Target, Pentapeptide repeat-containing protein from Paucilactobacillus nenjiangensis: MNQATVDKMIVEHEQWLDDHETGNRADFSNLDLSSNSFAYHDLSYAIFDGANLSRADFEDDILNGTSFVGAIMIATDLSYAAMFGTDFQYAELTNAFVDDIYGAGVDFRHCLIDDFEEISQHISDARFDDEV
Starting antibody, heavy and light variable domains, each numbered in sequence from its own first residue: VH: DVQLQESGPSLVKPSQTLSLTCSVTGDLVSSKLWSWIRKFPGNRLEYMGFVLNDGTTKYNPSLKSRISITRDTSKNQYYLDLNSVTTEDTATYYCANGRLDYWGQGTLVTVSA VL: DIVLTQSPATLSVTPGNSVSLSCRASQSLMESLHWYQQKSHESPRLLIKYAKFLESGIPSRFSGSGSGTDFTLSINSVETEDFGMYFCQQAFTYLRTFGGGTKLEIK

The predicted pose of the binder on its target:
Amino acid sequence: MNQATVDKMIVEHEQWLDDHETGNRADFSNLDLSSNSFAYHDLSYAIFDGANLSRADFEDDILNGTSFVGAIMIATDLSYAAMFGTDFQYAELTNAFVDDIYGAGVDFRHCLIDDFEEISQHISDARFDDEV
Amino acid sequence: DVQLQESGPSLVKPSQTLSLTCSVTGDLVSSKLWSWIRKFPGNRLEYMGFVLNDGTTKYNPSLKSRISITRDTSKNQYYLDLNSVTTEDTATYYCANGRLDYWGQGTLVTVSA
Amino acid sequence: DIVLTQSPATLSVTPGNSVSLSCRASQSLMESLHWYQQKSHESPRLLIKYAKFLESGIPSRFSGSGSGTDFTLSINSVETEDFGMYFCQQAFTYLRTFGGGTKLEIK
């Protein structure tokens, strides 16, 4: 997607976080956002359900309550992000960059993750599938 | 390792603009978020604002109309301008990265007639 | 605006004793609170991230706990190098705020 359009949606989202009567809660559902940048923003409660976020940049974001249900997140950069109540159900997180992520109450059920221990290292009360 | 160094005048007269430079080595100003913080006499810290990798800024509301943070990516520097200073703006000014884990050494700026 | 209240303002301690420093927030931060140390003539130094995670290179006598609105920095067996200022800082929003600080001094 054109980065200027993404940037405008992010600005409106952050305005919405400050005052729900202004701005617009960002809904990026089912969009092709591959390689787009979202880094260094508060995207709490934004919606990315079913989006293509391959190689997208979420470095140092606040993602509290953000939804990534069914998102394609191959090689997505999540390094240094905060994740309190974030929903990754059905997401594909293959080769995601997850250095120094922190959170609690994150839902990883039904997702594809190639390194559980690394992604959950600093996440309390993470939910995972019942495993083998 | 990232290193940051503040530079600028140590004395500024009331009503003038306080202007500081932060020189960054070990990382690119164009690729990260960069911050200004100040410490008042009495040890109170105030986060002043930041500039993003795309030039976007966000400022502490207490400073909103007086503060400007800019950058020059060709020099790998970013800047603080604080307009219409008073003696209440006397502080040690720090530049720091976005995560606040790398700080400059700080520069004391005194606002006095 | 998120206000952080640190107590006590000054804490006098004999080296070898243990201390706890308090930070209270005006609203829930979940675990998004950091602790900094600032010694005389130095820049602030990050000690603890997200309430409880020790920064690399920080001695294990430092620990953090708490969530929501109440947070504690603990120092087991204070050493002479630990005297100085301690600040909490909220990372719940991008416009961070700092607590007023606790001065740790020799008794």
Every structure described here, and every effect on binding, is the output of a structure prediction model; none of it has been measured in a laboratory.

The first mutant combines two swaps, S to M at heavy position 31 and E to T at light position 31. It is far less likely to bind than the starting antibody, by the model. Heavy S31, in CDR-H1, only grazes the target's Y40, while light E31, in CDR-L1, rests against the target's F84. For the mutant, the model finds no placement it trusts, so there are no new contacts to read. Threonine is shorter than glutamate and may cover F84 less well, but the two swaps come together and neither can be blamed alone. The starting antibody remains the incumbent.

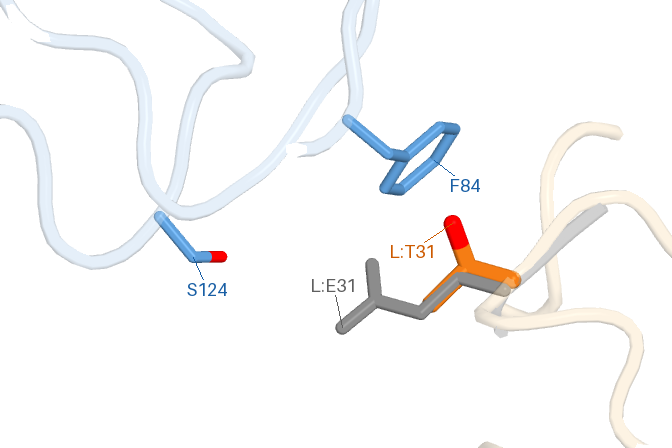
Light E31T beside the target's F84 and S124, with the old side chain in gray, the new one in orange and the target in blue, laid onto the earlier pose. The close-ups each come from a single predicted structure, whose polar contacts are dashed; the description keeps to bonds found in a majority of the models.

Next come N to T at heavy position 53 and K to N at light position 49. The model predicts a large loss of binding. Heavy N53, in CDR-H2, has only a marginal contact with Y40. Light K49, a framework residue next to CDR-L2, does much more: it forms a salt bridge with the target's D100, and it hydrogen-bonds to Y102 and lies against it. Asparagine carries no charge, so it cannot replace that salt bridge, which is a plausible reason for the drop, though the heavy swap may contribute. The mutant's own pose is too uncertain to settle the matter, and the incumbent stands.

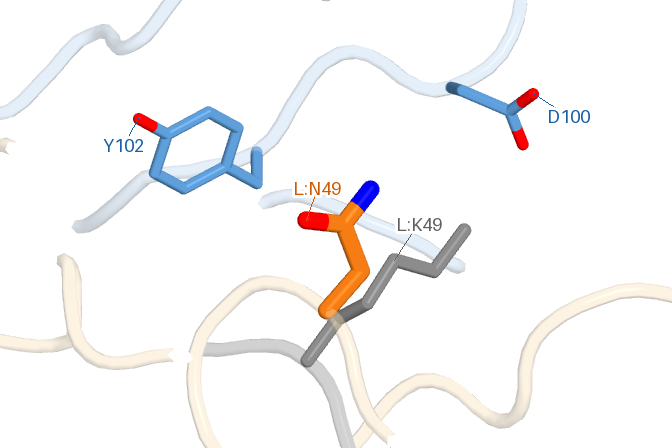
Light K49N, facing the target's D100 and Y102.

K to R at light position 49 is tried by itself. This mutant also underperforms the incumbent by a wide margin in silico. Arginine keeps the positive charge, so a missing charge cannot be the explanation here. Its side chain is larger and differently shaped than lysine's, and it may not fit the same space beside D100 and Y102. That is only an inference, because the model offers no reliable pose for the mutant. The incumbent keeps its lysine.

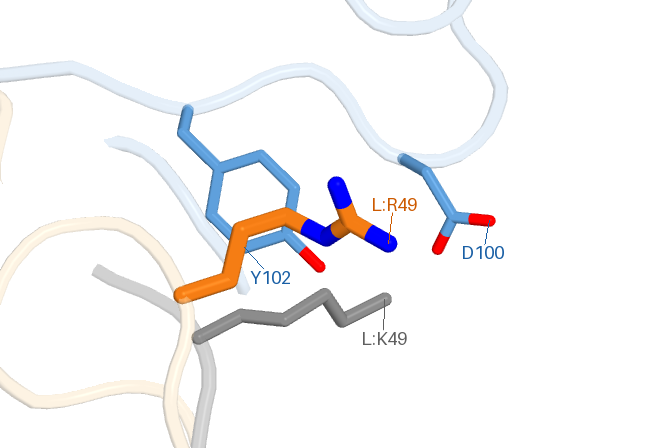
Light K49R, next to the target's D100 and Y102.

Another pair follows: S to G at heavy position 31 and M to L at light position 30. Together they are predicted to diminish binding severely. Heavy S31 is the residue that just grazes Y40, and glycine leaves it with no side chain at all. Light M30, in CDR-L1, packs against F84, and leucine is also greasy but shorter and branched. Neither change looks drastic from the contacts, which do not explain so large a fall, and the pair cannot be separated. The incumbent is unchanged.

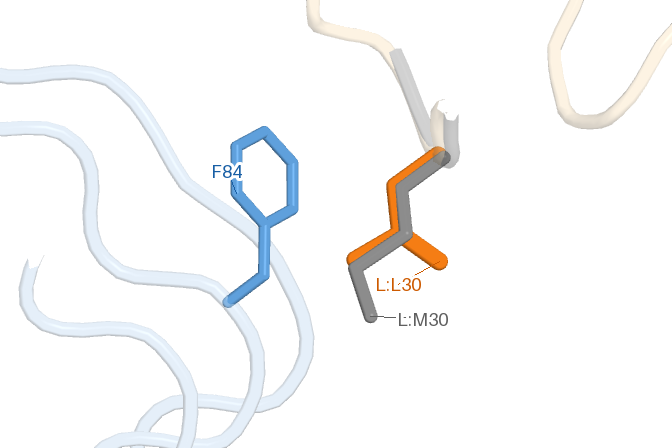
Light M30L by the target's F84, laid onto the earlier pose.

Two light-chain tyrosines change together in the next mutant, Y to I at position 50 and Y to L at position 94. The predicted loss is again large. Y50, in CDR-L2, covers the target's A82, F84 and Y102. Y94, in CDR-L3, lies against Y40, H41, D42 and I62, and its side chain hydrogen-bonds to the backbone of D60. Isoleucine and leucine are greasy but have neither an aromatic ring nor a hydroxyl, so this mutant gives up both features at two busy positions. Which loss matters more is left open, and the incumbent holds.

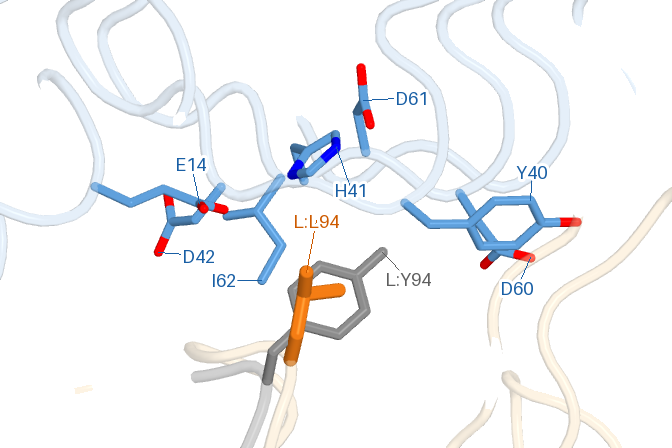
Light Y94L, surrounded by target residues including Y40, H41, D60 and I62.

Y to V at light position 50 now stands alone. The mutant is far less likely to bind, by the model. With only one swap, the result belongs to this position: replacing Y50 is enough to cost the model its confidence in the complex. Valine is much smaller than tyrosine and has no ring, so it probably leaves A82, F84 and Y102 poorly covered. The incumbent keeps Y50.

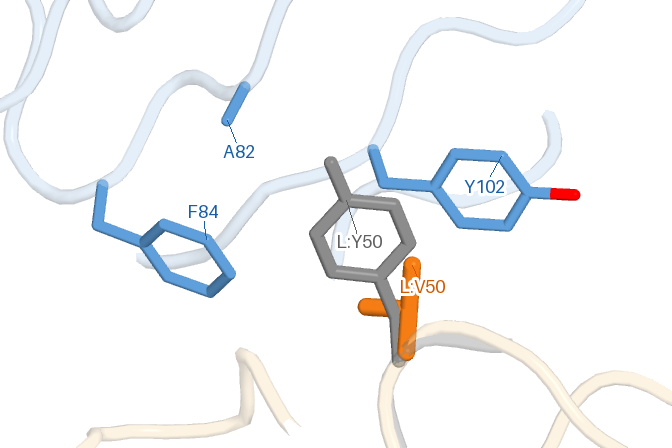
Light Y50V near the target's A82, F84 and Y102, laid onto the earlier pose.

The following swap is L to I at heavy position 33, again on its own. Binding is predicted to fall sharply. L33 sits in CDR-H1 and packs on Y40. Isoleucine has the same number of atoms and is just as greasy, differing only in where its side chain branches. The contacts give no clear reason for such a strong effect; a subtle clash of shape is possible, but nothing shows it. The incumbent does not change.

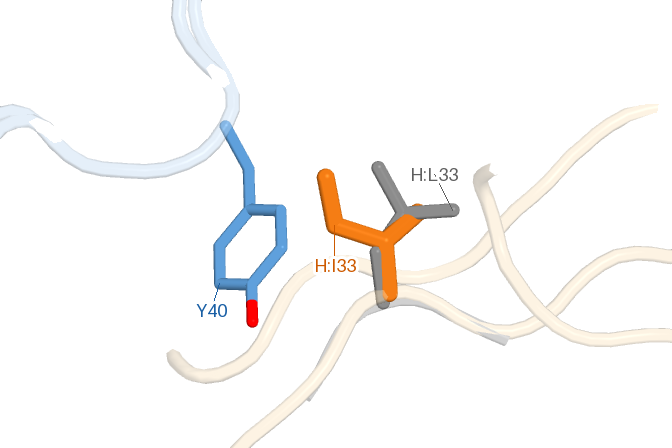
Heavy L33I against the target's Y40, laid onto the earlier pose.

Y to L at light position 50 is now joined by F to V at light position 53. In silico, the mutant falls far short of the incumbent. Y50 keeps its role over A82, F84 and Y102 in the incumbent, while F53, also in CDR-L2, packs on Y102 and H122. Both replacements are aliphatic, so two neighboring aromatic contacts vanish at once. The result agrees with the valine swap at position 50, but says nothing certain about position 53. The incumbent is retained.

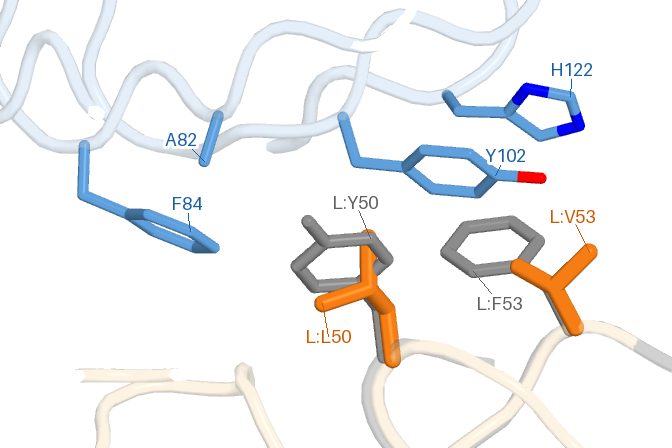
Light Y50L and F53V by the target's A82, F84, Y102 and H122, laid onto the earlier pose.

The next mutant pairs R to I at heavy position 99 with Y to V at light position 50. It brings a large predicted loss. Heavy R99, in CDR-H3, packs on the target's Y80. Isoleucine removes its length and its charge, but Y50V is already known to be damaging by itself in the model, so it could account for the whole result. The part played by R99 stays hidden, and the incumbent carries on.

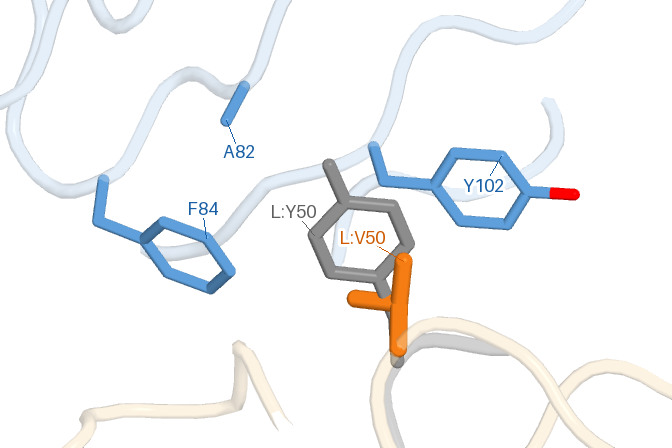
Light Y50V over the target's A82, F84 and Y102, laid onto the earlier pose.

N to V at heavy position 53 comes with K to G at light position 52. The mutant is much less likely to bind than the incumbent, by the model. N53 touches Y40 only lightly, whereas light K52, in CDR-L2, hydrogen-bonds to the target's S124. Glycine has no side chain with which to keep that bond, so its loss is a reasonable suspect, though the pairing prevents a firm verdict. The incumbent remains in place.

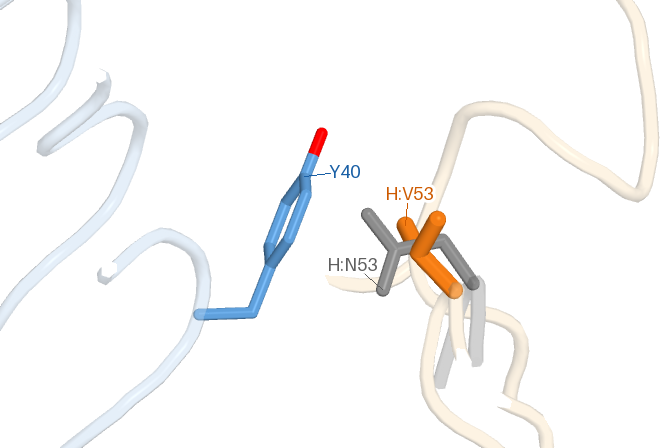
Heavy N53V near the target's Y40, laid onto the earlier pose.

Two light-chain swaps come next, E to Q at position 31 and F to Y at position 53. This mutant outperforms the incumbent in silico, by a clear margin. Q31 still packs on F84, as E31 does. Y53 still packs on Y102 and H122, and its side chain gains a hydrogen bond to the backbone of H122. The added hydroxyl keeps the ring and supplies a polar group, which may explain the gain; the loss of a negative charge at position 31 may help too. The two effects cannot be told apart. Both swaps are carried forward, and this mutant is the new incumbent.

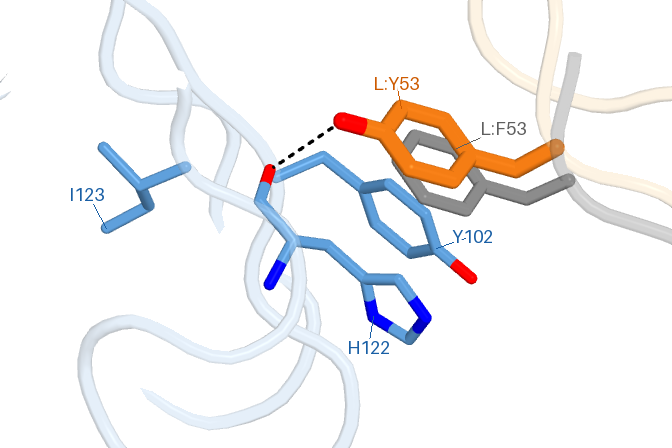
Light F53Y beside the target's Y102, H122 and I123.

On that background, Y to K at light position 94 is tested alone. The predicted gain is large. K94 still packs on Y40, H41 and I62 and still hydrogen-bonds to the backbone of D60, but it no longer packs on D42. In exchange it forms a salt bridge with D60, so a positive charge meeting a negative one is the likely source of the improvement. Elsewhere, light K49 loses its salt bridge with D100 in this model, a cost that does not cancel the gain. The mutant with K94 becomes the incumbent.

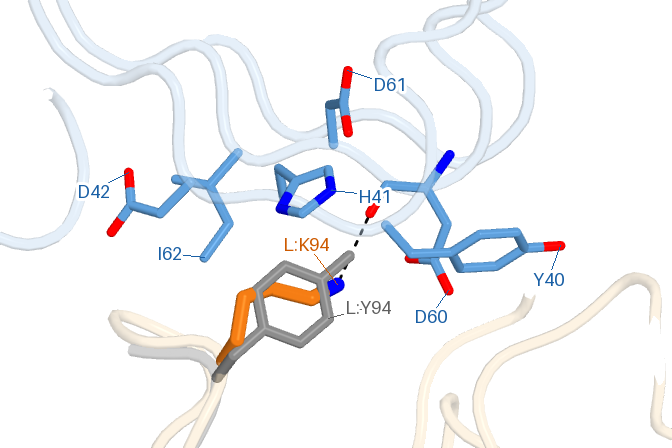
Light Y94K among the target's Y40, H41, D60 and I62.

The heavy chain then takes two swaps, L to A at position 33 and R to I at position 99. They are predicted to diminish binding drastically. In the incumbent, L33 packs on Y40, and R99 now packs on D60 as well as Y80. Alanine shrinks the first contact, and isoleucine removes a positive charge beside an acidic residue. Either could hurt, and the test does not separate them. The incumbent stays.

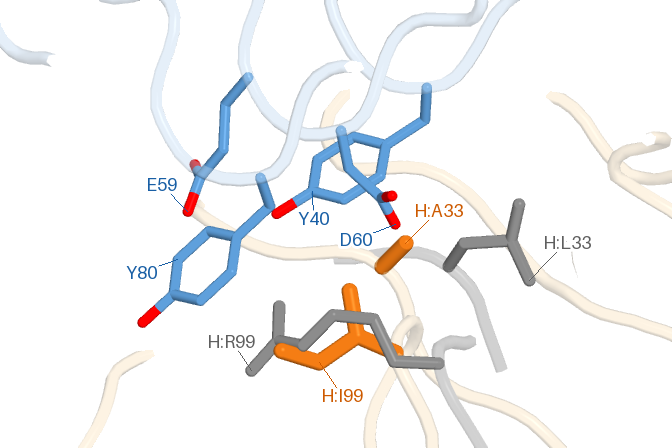
Heavy L33A and R99I, near the target's Y40, D60 and Y80.

T to N at light position 93 is combined with K to F at light position 94. The mutant is less likely to bind, by the model, though the drop is moderate and the complex can still be read. Residue 93 brushes D42 and I62 before and after. F94 packs on Y40, H41 and I62 and adds D42, but both the salt bridge with D60 and the hydrogen bond to its backbone disappear. More greasy packing evidently does not make up for the lost polar contacts, if position 94 is indeed the cause. K94 stays in the incumbent.

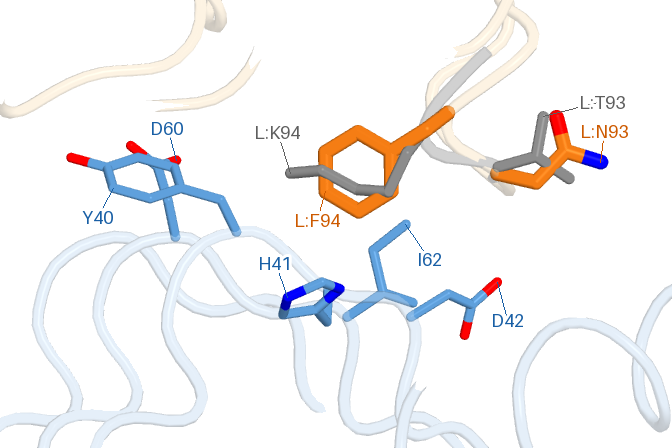
Light T93N and K94F around the target's Y40, H41, D42 and D60.

Two neighbors in CDR-H1 change next, K to E at heavy position 32 and L to G at heavy position 33. The model sees practically no difference in binding. E32 packs on Y40 as K32 does, while G33 is reduced to a faint touch. Nearby in CDR-H2, L52 and N53 now pack on Y40 and D54 hydrogen-bonds to H41, which may offset what G33 gives up. With no gain to show, the mutant is set aside and the incumbent is kept.

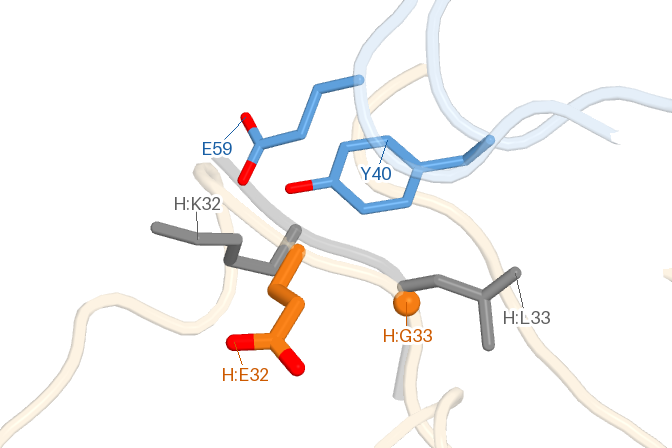
Heavy K32E and L33G by the target's Y40 and E59.

Y to F at light position 50 and Y to L at light position 53 follow. The mutant does far worse than the incumbent in silico. F50 would keep the ring and lose only the hydroxyl. L53 would lose both the ring and the hydroxyl that allows Y53 to bond to the backbone of H122. The larger chemical change is at position 53, but the pair is never split, so the blame remains shared. The incumbent keeps both tyrosines.

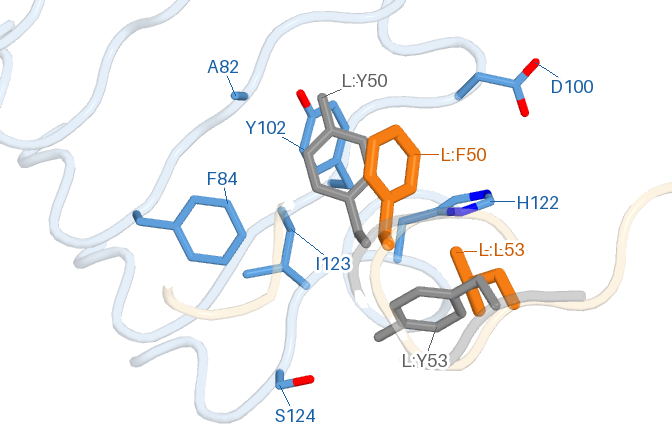
Light Y50F and Y53L near target residues including F84, Y102 and H122.

The last mutant joins L to N at heavy position 52 with F to L at light position 92. It is more likely to bind than the incumbent, by the model, and the improvement is plain. Heavy L52, in CDR-H2, only skims Y40 and H41; N52 packs on Y40, and its side chain hydrogen-bonds to that residue's backbone. Light 92, in CDR-L3, keeps the same faint contacts with D42, I62 and N64. Heavy D54 gains a hydrogen bond to H41 and light K49 recovers its salt bridge with D100, while Y53 loses its bond to the backbone of H122. The polar side chain at position 52 is a likely contributor, though F92L cannot be ruled out. Both swaps are carried forward.

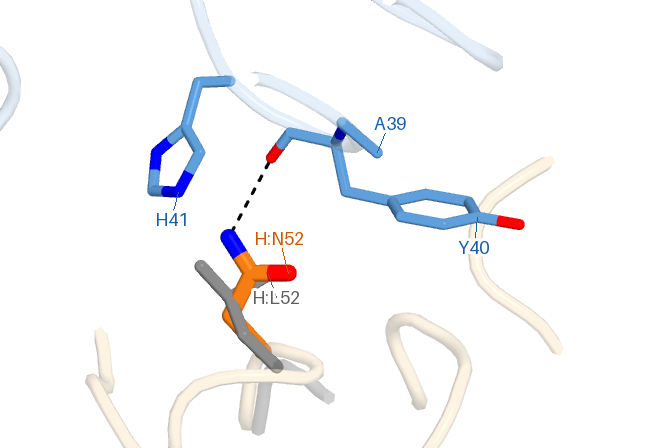
Heavy L52N beside the target's A39, Y40 and H41.

This last mutant is the best design overall, and it is predicted to bind far better than the starting antibody. It carries heavy N52 and light Q31, Y53, L92 and K94.

Final design, heavy and light variable domains: VH: DVQLQESGPSLVKPSQTLSLTCSVTGDLVSSKLWSWIRKFPGNRLEYMGFVNNDGTTKYNPSLKSRISITRDTSKNQYYLDLNSVTTEDTATYYCANGRLDYWGQGTLVTVSA VL: DIVLTQSPATLSVTPGNSVSLSCRASQSLMQSLHWYQQKSHESPRLLIKYAKYLESGIPSRFSGSGSGTDFTLSINSVETEDFGMYFCQQALTKLRTFGGGTKLEIK

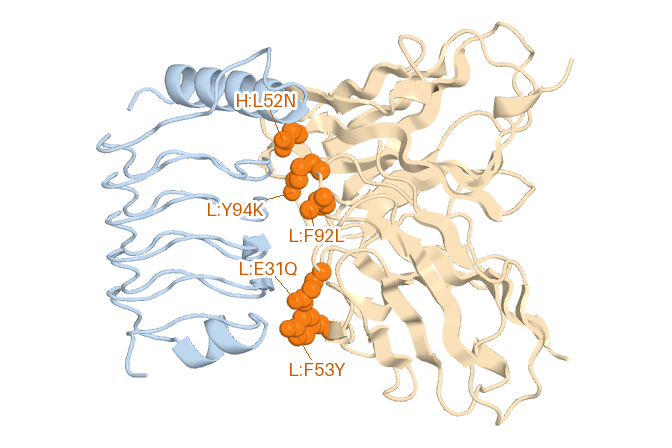
The whole final complex, target in pale blue and antibody in pale orange, with the side chains that differ from the start shown as orange spheres.

The predictions favor a binder that combines aromatic packing with well-placed positive charge. In the light chain, position 50 is the clearest case: it wants tyrosine over A82, F84 and Y102. Valine alone is enough to ruin the prediction, and every other replacement tried there, always with a partner, also fails. Position 53 seems to want an aromatic residue, with tyrosine favored over phenylalanine, although each test there includes a second swap. Position 49 wants lysine specifically, near D100 and Y102; even arginine is rejected. Position 94 wants lysine for D60, the best-supported gain of all, and the aromatic and aliphatic alternatives do less well. At position 31, glutamine is acceptable against F84, while threonine appears only in a failed pair.

In the heavy chain, most contacts gather around Y40. Position 52 appears to want a small polar side chain such as asparagine. Position 33 is harder to read: isoleucine fails by itself, yet glycine, paired with a swap at position 32, costs nothing on a later background. R99 is best kept, since in the final model it packs on D60 and Y80 and forms a salt bridge with D60, but its replacement is never tested alone. K58 also pairs with D18.

What to avoid follows from this: trading the light-chain tyrosines for small aliphatic residues, removing the lysines that face acidic residues, and adding negative charge near the target's aspartates. The final model still has one such weak point, heavy D54, which hydrogen-bonds to H41 but sits close to D7, a residue of the same charge.